Scientist: The target is a C40 family peptidase from Dialister: MLENKDFTDLLGIPFDKVKCWELVQEVYRRNHVHLPNYDEIPCIGEKYKYTGFAPVKEPSEGDICVYDLLGHGVDHAAVYLGNNMIIHATVPNGVCIERFSRYRPRLKGVYRYGNTRH

The starting binder is a nanobody: QVQLVESGGGLVQAGGSLRLSCAASGSNIRLATMGWYRQAPGKQREVVATSARSGRIIYADSVKGRFTISRDNDKNTVDLQMNNLKPEDTADYYCRAIRLDSEGLTVDYWGQGTQVTVSS

The predicted pose of the binder on its target:
Amino acid sequence: MLENKDFTDLLGIPFDKVKCWELVQEVYRRNHVHLPNYDEIPCIGEKYKYTGFAPVKEPSEGDICVYDLLGHGVDHAAVYLGNNMIIHATVPNGVCIERFSRYRPRLKGVYRYGNTRH
Amino acid sequence: QVQLVESGGGLVQAGGSLRLSCAASGSNIRLATMGWYRQAPGKQREVVATSARSGRIIYADSVKGRFTISRDNDKNTVDLQMNNLKPEDTADYYCRAIRLDSEGLTVDYWGQGTQVTVSS
Repeated sequence: MLENKDFTDLLGIPFDKVKCWELVQEVYRRNHVHLPNYDEIPCIGEKYKYTGFAPVKEPSEGDICVYDLLGHGVDHAAVYLGNNMIIHATVPNGVCIERFSRYRPRLKGVYRYGNTRH
Repeated sequence: QVQLVESGGGLVQAGGSLRLSCAASGSNIRLATMGWYRQAPGKQREVVATSARSGRIIYADSVKGRFTISRDNDKNTVDLQMNNLKPEDTADYYCRAIRLDSEGLTVDYWGQGTQVTVSS
């Protein structure tokens, strides 16, 4: 659940300046959660001992969506904003808000932070 | 409905200066992130500078200290002052406006471009 959803100042920031995981970290930081740096896009619900994340079947606001865009394994992450929308950093467009459904064919997992507090 | 028109391009000798201007119509740039991009022949389009509605400004490393982006929300324009120009700055320069539509999705607008040629 995102208390702060105003990201309009981030739109268009080039990928060279803010990569996909860094954008996820910034969305979470604005909501008072500090996510760690990773060498790779994390498979958060796989073999990690990170507390606070659980895999979920369908996205809700604030969930992290991970993708295999290039066919070589998980290589991309976005934050679900609700209403069939994600925010993510992309190479061609920089930071942008797009339809979740556009990227669903490449979706590899959805992960929820703090879902045990429901 | 939104149009972006670039002007100010041309031929200039290395070390010279040019000022590009982008005039917007059909949308108030106060609501948008404005940017300048360039594409040299045979290369991919790259960012030069962006000016977010918040006032955040970002430059490509190759132009820092030489180029200055500025916006004028009252005139609905965004300019790029280019100083100490180098042959490597030769490219088509494009203005970009980024905002959200009424549903909250990103919408892009691009100008037609203006050519900058820097001779040695």

Where do they meet?

Colleague: The structures and binding effects here are all computed, not measured. Numbering runs sequentially along each chain, not by an antibody scheme. The binder's CDR1, CDR2 and framework face a helix and loop spanning target Thr8 to Lys17, near target Arg30. CDR3 reaches target Leu11 and strands carrying target Met85, Asn93 and Cys96 to Arg99.

Scientist: Each trial is compared with the reference, the best design so far. What does A52S in CDR2 do?

Colleague: Predicted affinity is essentially unchanged, so the starting design remains the reference. Alanine and serine both just graze target Asp9. Binder Tyr59 loses its backbone hydrogen bond to target Lys17 without evident cost.

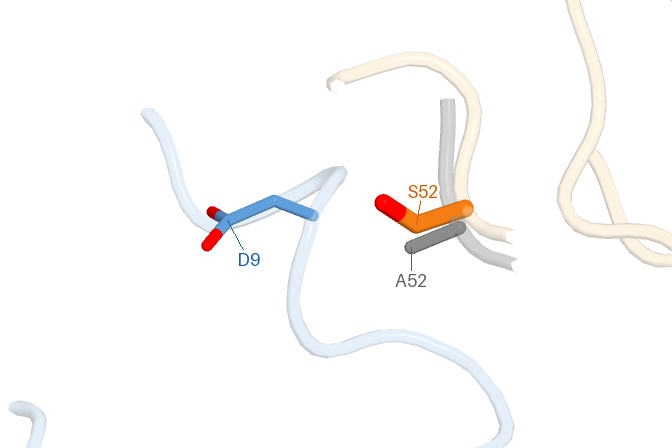
A52S beside target Asp9, with the old side chain gray, the new one orange and the target blue. Here and below, any dashes link polar atoms that lie close in one sampled model; only those that persist from model to model count as bonds in the text.

Scientist: And R53G, next door?

Colleague: It ranks higher and becomes the reference. Arginine only brushes target Thr8, and glycine makes no lasting contact. Binder Arg56 gains packing against target Ile13, while binder Tyr59 loses its bond. Removing a bulky side chain may let CDR2 settle differently.

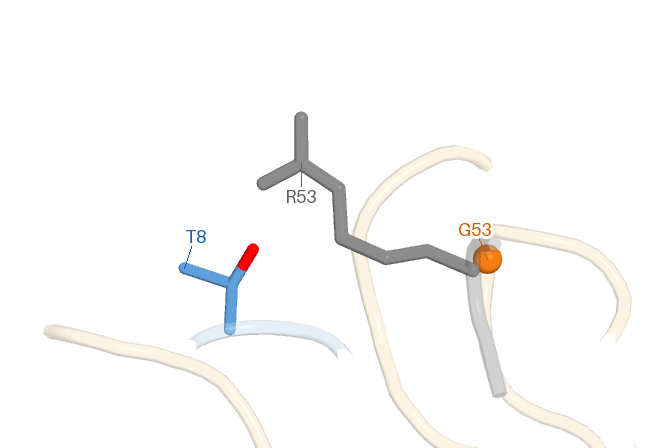
R53G with target Thr8.

Scientist: What about G104V/L105M in CDR3?

Colleague: Predicted affinity decreases sharply. In the reference, binder Gly104 skims target Met85 and Ile97, and binder Leu105 rests against both, plus target Glu98 and Arg99. The variant cannot be placed reliably, and neither swap can be singled out.

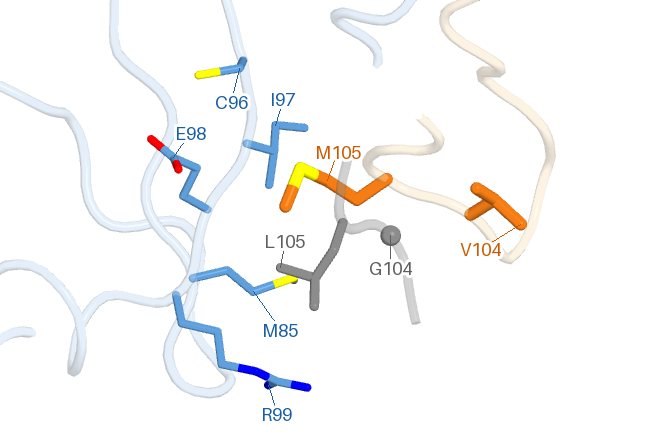
G104V/L105M laid onto the earlier pose, with target Met85 and Cys96 to Arg99.

Scientist: How does R56K in CDR2 fare?

Colleague: It ranks far lower. Lysine keeps the salt bridge to target Asp9 and packs against it, as does binder Ala52, while target Arg30 remains a nearby like charge. But arginine's hydrogen bond to the target Asp9 backbone and its packing against target Ile13 disappear. Its broad guanidinium group apparently supplies more than charge.

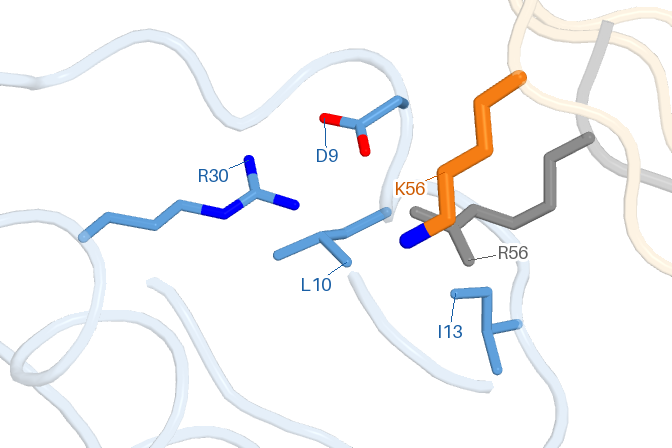
R56K with target Asp9, Leu10, Ile13 and Arg30.

Scientist: What happens with T33I in CDR1?

Colleague: It is expected to reduce affinity greatly. Threonine hydrogen-bonds to the backbone of target Leu11. Isoleucine is larger and has no hydroxyl, which may be why no dependable pose emerges.

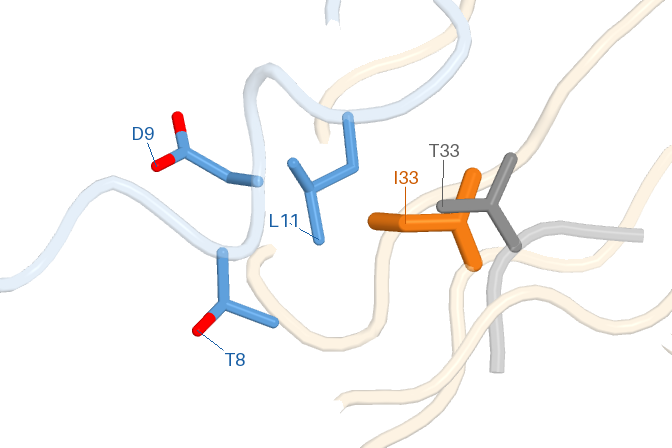
T33I with target Thr8, Asp9 and Leu11.

Scientist: And G104L?

Colleague: That swap is predicted to be severely damaging, leaving the binding mode uncertain. Glycine's contact is slight, so its value may lie in its small size or the backbone angles it permits.

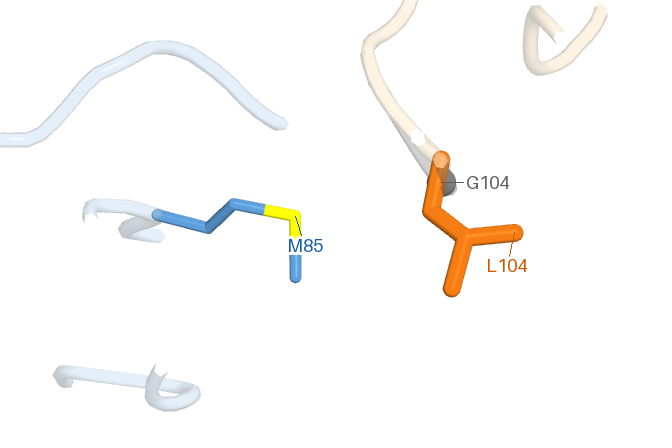
G104L with target Met85.

Scientist: What about L100F in CDR3?

Colleague: Predicted affinity decreases steeply. Leucine sits against target Thr8 and Leu11, whereas phenylalanine yields no trustworthy placement. A rigid ring may not fit there.

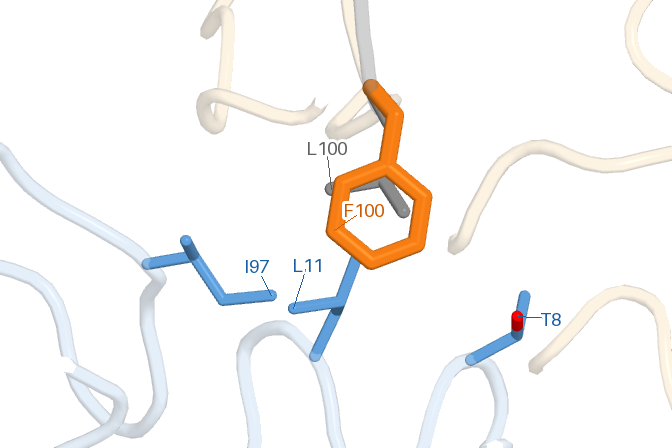
L100F with target Thr8, Leu11 and Ile97.

Scientist: And T106E, further along that loop?

Colleague: It ranks much lower. Threonine lies against target Cys96 and Ile97, bonding to the latter's backbone through both its own backbone and its hydroxyl. The variant has no reliable pose; a long, charged glutamate probably suits this close, strand-like pairing poorly.

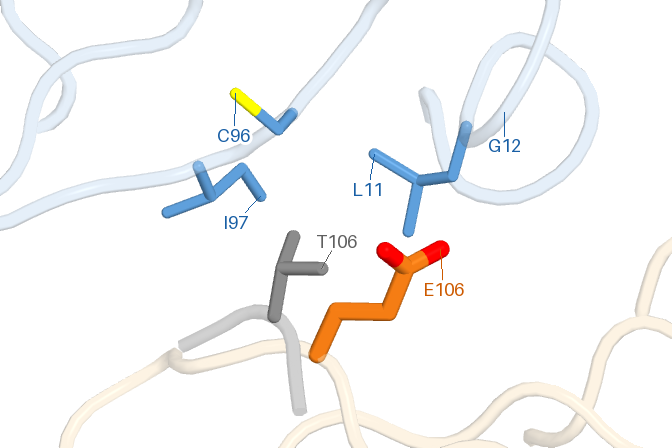
T106E with target Leu11, Gly12, Cys96 and Ile97.

Scientist: What does A52S/I58T do in CDR2?

Colleague: The pair is expected to enhance affinity and joins R53G in the reference. Serine still grazes target Asp9. Threonine keeps isoleucine's contacts with target Pro14 and Lys17 but drops target Ile13. Binder Thr50 now meets target Pro14 and binder Tyr59 regains its bond, though binder Thr106 loses packing against target Ile97. A52S alone is neutral in the starting design, which points toward I58T, but the combination may matter.

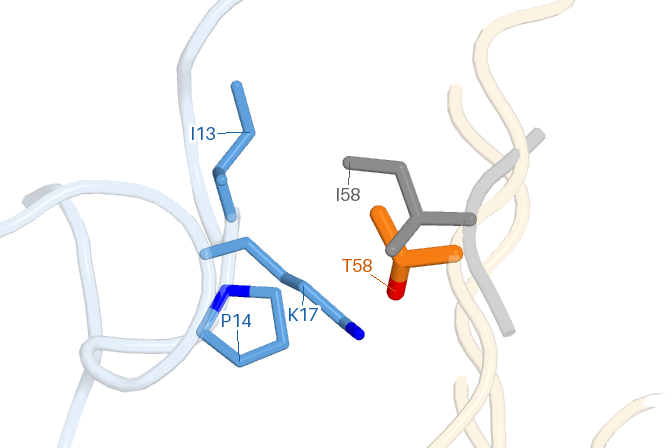
I58T with target Ile13, Pro14 and Lys17.

Scientist: How about G104N?

Colleague: Predicted affinity decreases greatly. Asparagine skims the same target residues as glycine, but the pose shifts. Binder Arg56 loses its hydrogen bond to the target Asp9 backbone, and binder Arg96 loses one to target Asn93. Polar and hydrophobic replacements both fare badly, suggesting the loop needs glycine itself.

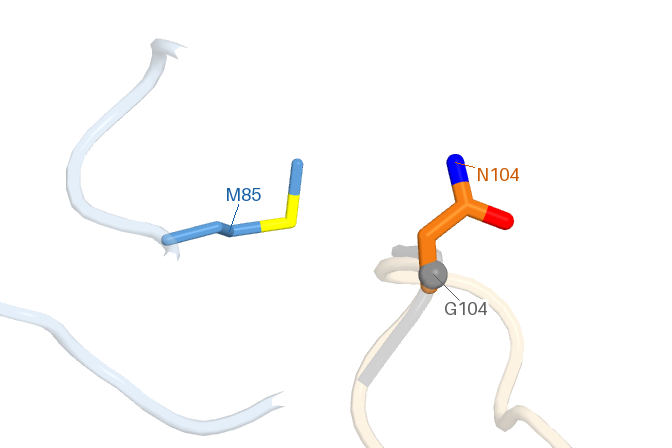
G104N with target Met85.

Scientist: And T33S?

Colleague: It is predicted to be tolerated, ranking about level, so the reference keeps threonine. Serine preserves the bond to the target Leu11 backbone, suggesting the hydroxyl is what counts. Among the changes elsewhere, binder Thr106 regains packing against target Ile97, and binder Arg56 loses its bond to the target Asp9 backbone.

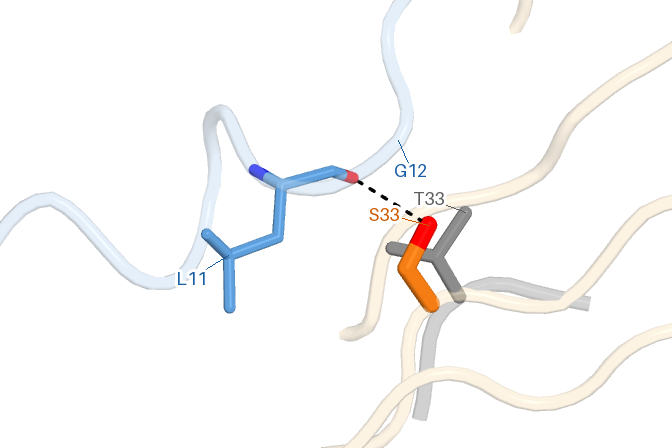
T33S with target Leu11 and Gly12.

Scientist: What comes of L100V/D108G in CDR3?

Colleague: It ranks lower. The shorter valine scarcely reaches target Leu11, where leucine packs. Binder position 108 has no persistent target contact either way. Lost packing is a plausible cause, but the added glycine could also loosen the loop.

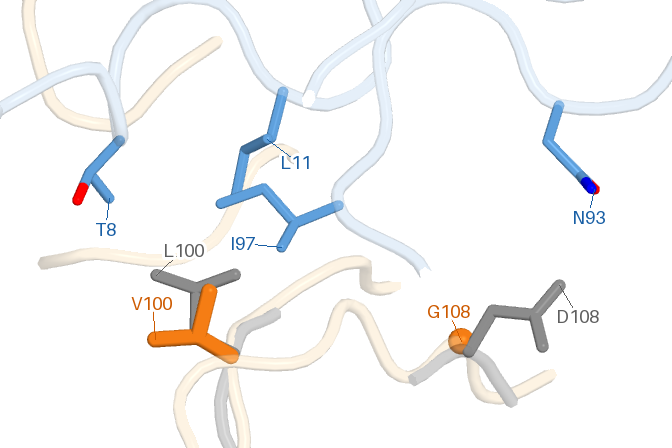
L100V/D108G with target Thr8, Leu11, Asn93 and Ile97.

Scientist: And T33V/T50Y, across CDR1 and CDR2?

Colleague: Together they are expected to reduce affinity sharply. Valine touches target Leu11 but lacks threonine's hydrogen bond. Tyrosine adds target Ile13 to the existing target Pro14 contact, possibly crowding its neighbors: binder Arg56 loses target Ile13 and its bond to the target Asp9 backbone, and binder Thr58 loses target Pro14. CDR3 gains some packing, evidently too little to compensate. Either swap could be responsible.

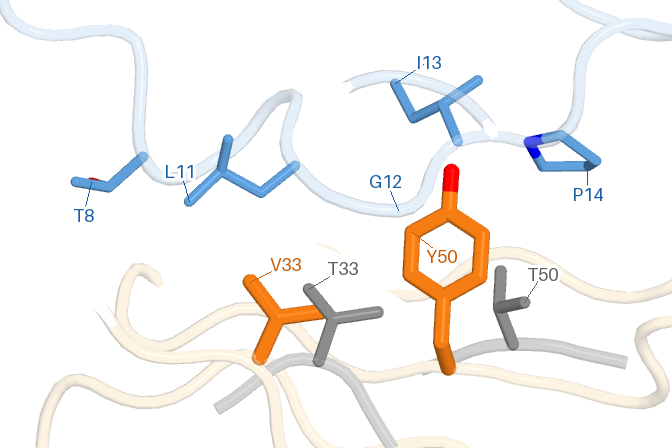
T33V/T50Y with target Thr8 and Leu11 to Pro14.

Scientist: What about T50Y/L100I?

Colleague: That pair is predicted to be very damaging. The original residues contact target Pro14 and Leu11, respectively, and the variant finds no convincing pose. Added bulk or altered branching might be at fault, but the effects cannot be separated.

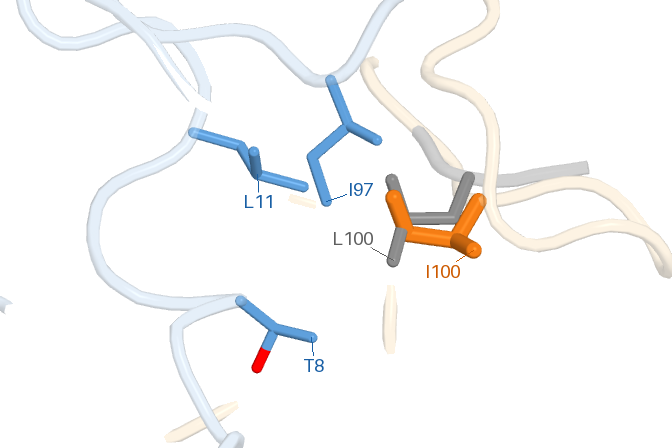
L100I with target Thr8, Leu11 and Ile97.

Scientist: How does I29V in CDR1 fare?

Colleague: Predicted affinity increases, and the swap enters the reference. Neither residue steadily contacts the target. The hydrogen bond from binder Arg96 moves to the backbone of target Asn93, but the contacts do not clearly explain the gain.

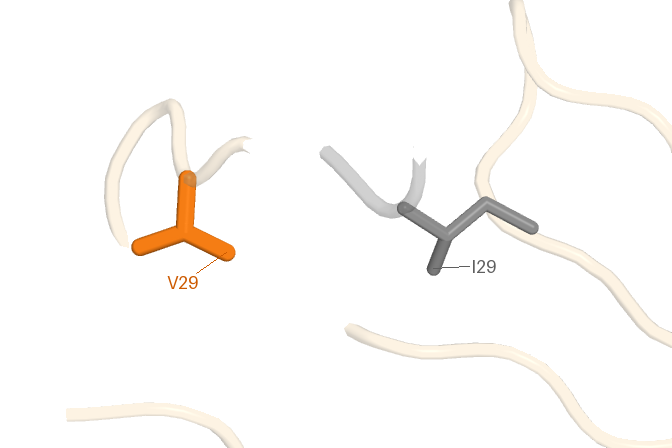
I29V with the old binder laid onto the new pose and no target residue close enough to draw.

Scientist: And T58P?

Colleague: It ranks far lower. Proline keeps contact with target Lys17 but loses target Pro14. Binder Arg56 no longer sits near target Arg30 and loses its salt bridge to target Asp9. Since isoleucine and threonine both fit here, proline's constrained backbone may distort CDR2.

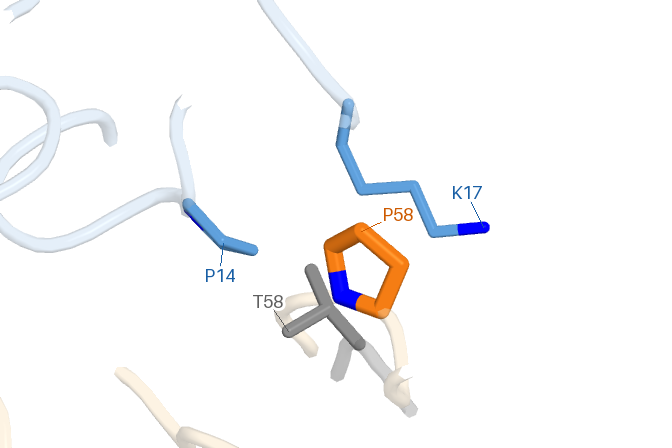
T58P with target Pro14 and Lys17.

Scientist: Which design is best overall?

Colleague: The one carrying I29V/A52S/R53G/I58T ranks far higher than the start and has a confidently predicted interface: QVQLVESGGGLVQAGGSLRLSCAASGSNVRLATMGWYRQAPGKQREVVATSSGSGRITYADSVKGRFTISRDNDKNTVDLQMNNLKPEDTADYYCRAIRLDSEGLTVDYWGQGTQVTVSS

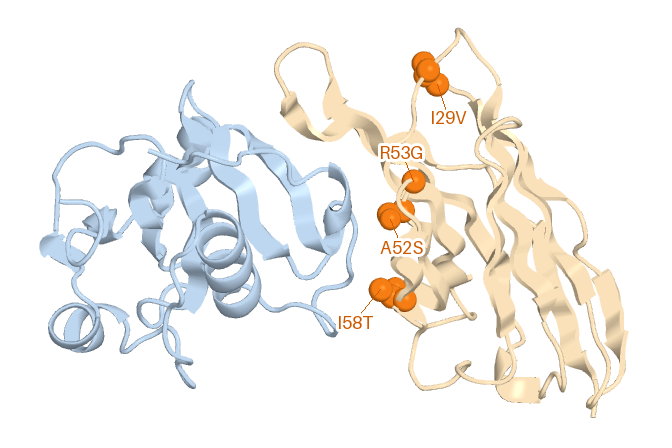
The final complex, with the target pale blue, the binder pale orange and side chains that differ from the start as orange spheres.

Scientist: What does this target want from a binder?

Colleague: The predictions favor small hydroxyl side chains facing its backbone: threonine or serine at binder position 33 for target Leu11, and binder Thr106 for target Ile97. In CDR3, they favor keeping Gly104, with binder Leu100 against target Leu11 and binder Leu105 across the strands. In CDR2, they favor binder Arg56 for target Asp9 and Ile13, and compact binder Thr50 and Thr58 around target Pro14. Small residues also suit binder positions 29, 52 and 53.

Salt bridges from binder Asp61 and Glu103 to target Lys17 and Arg99, and the bond from binder Arg96 to target Asn93, support the modelled interface, though no swap tests them. On the binder, the predictions argue against replacing Gly104 or losing the hydroxyl at 33, and against lysine at 56, proline at 58, phenylalanine at 100 and glutamate at 106. Tyrosine at 50 is suspect too, but appears only alongside other swaps.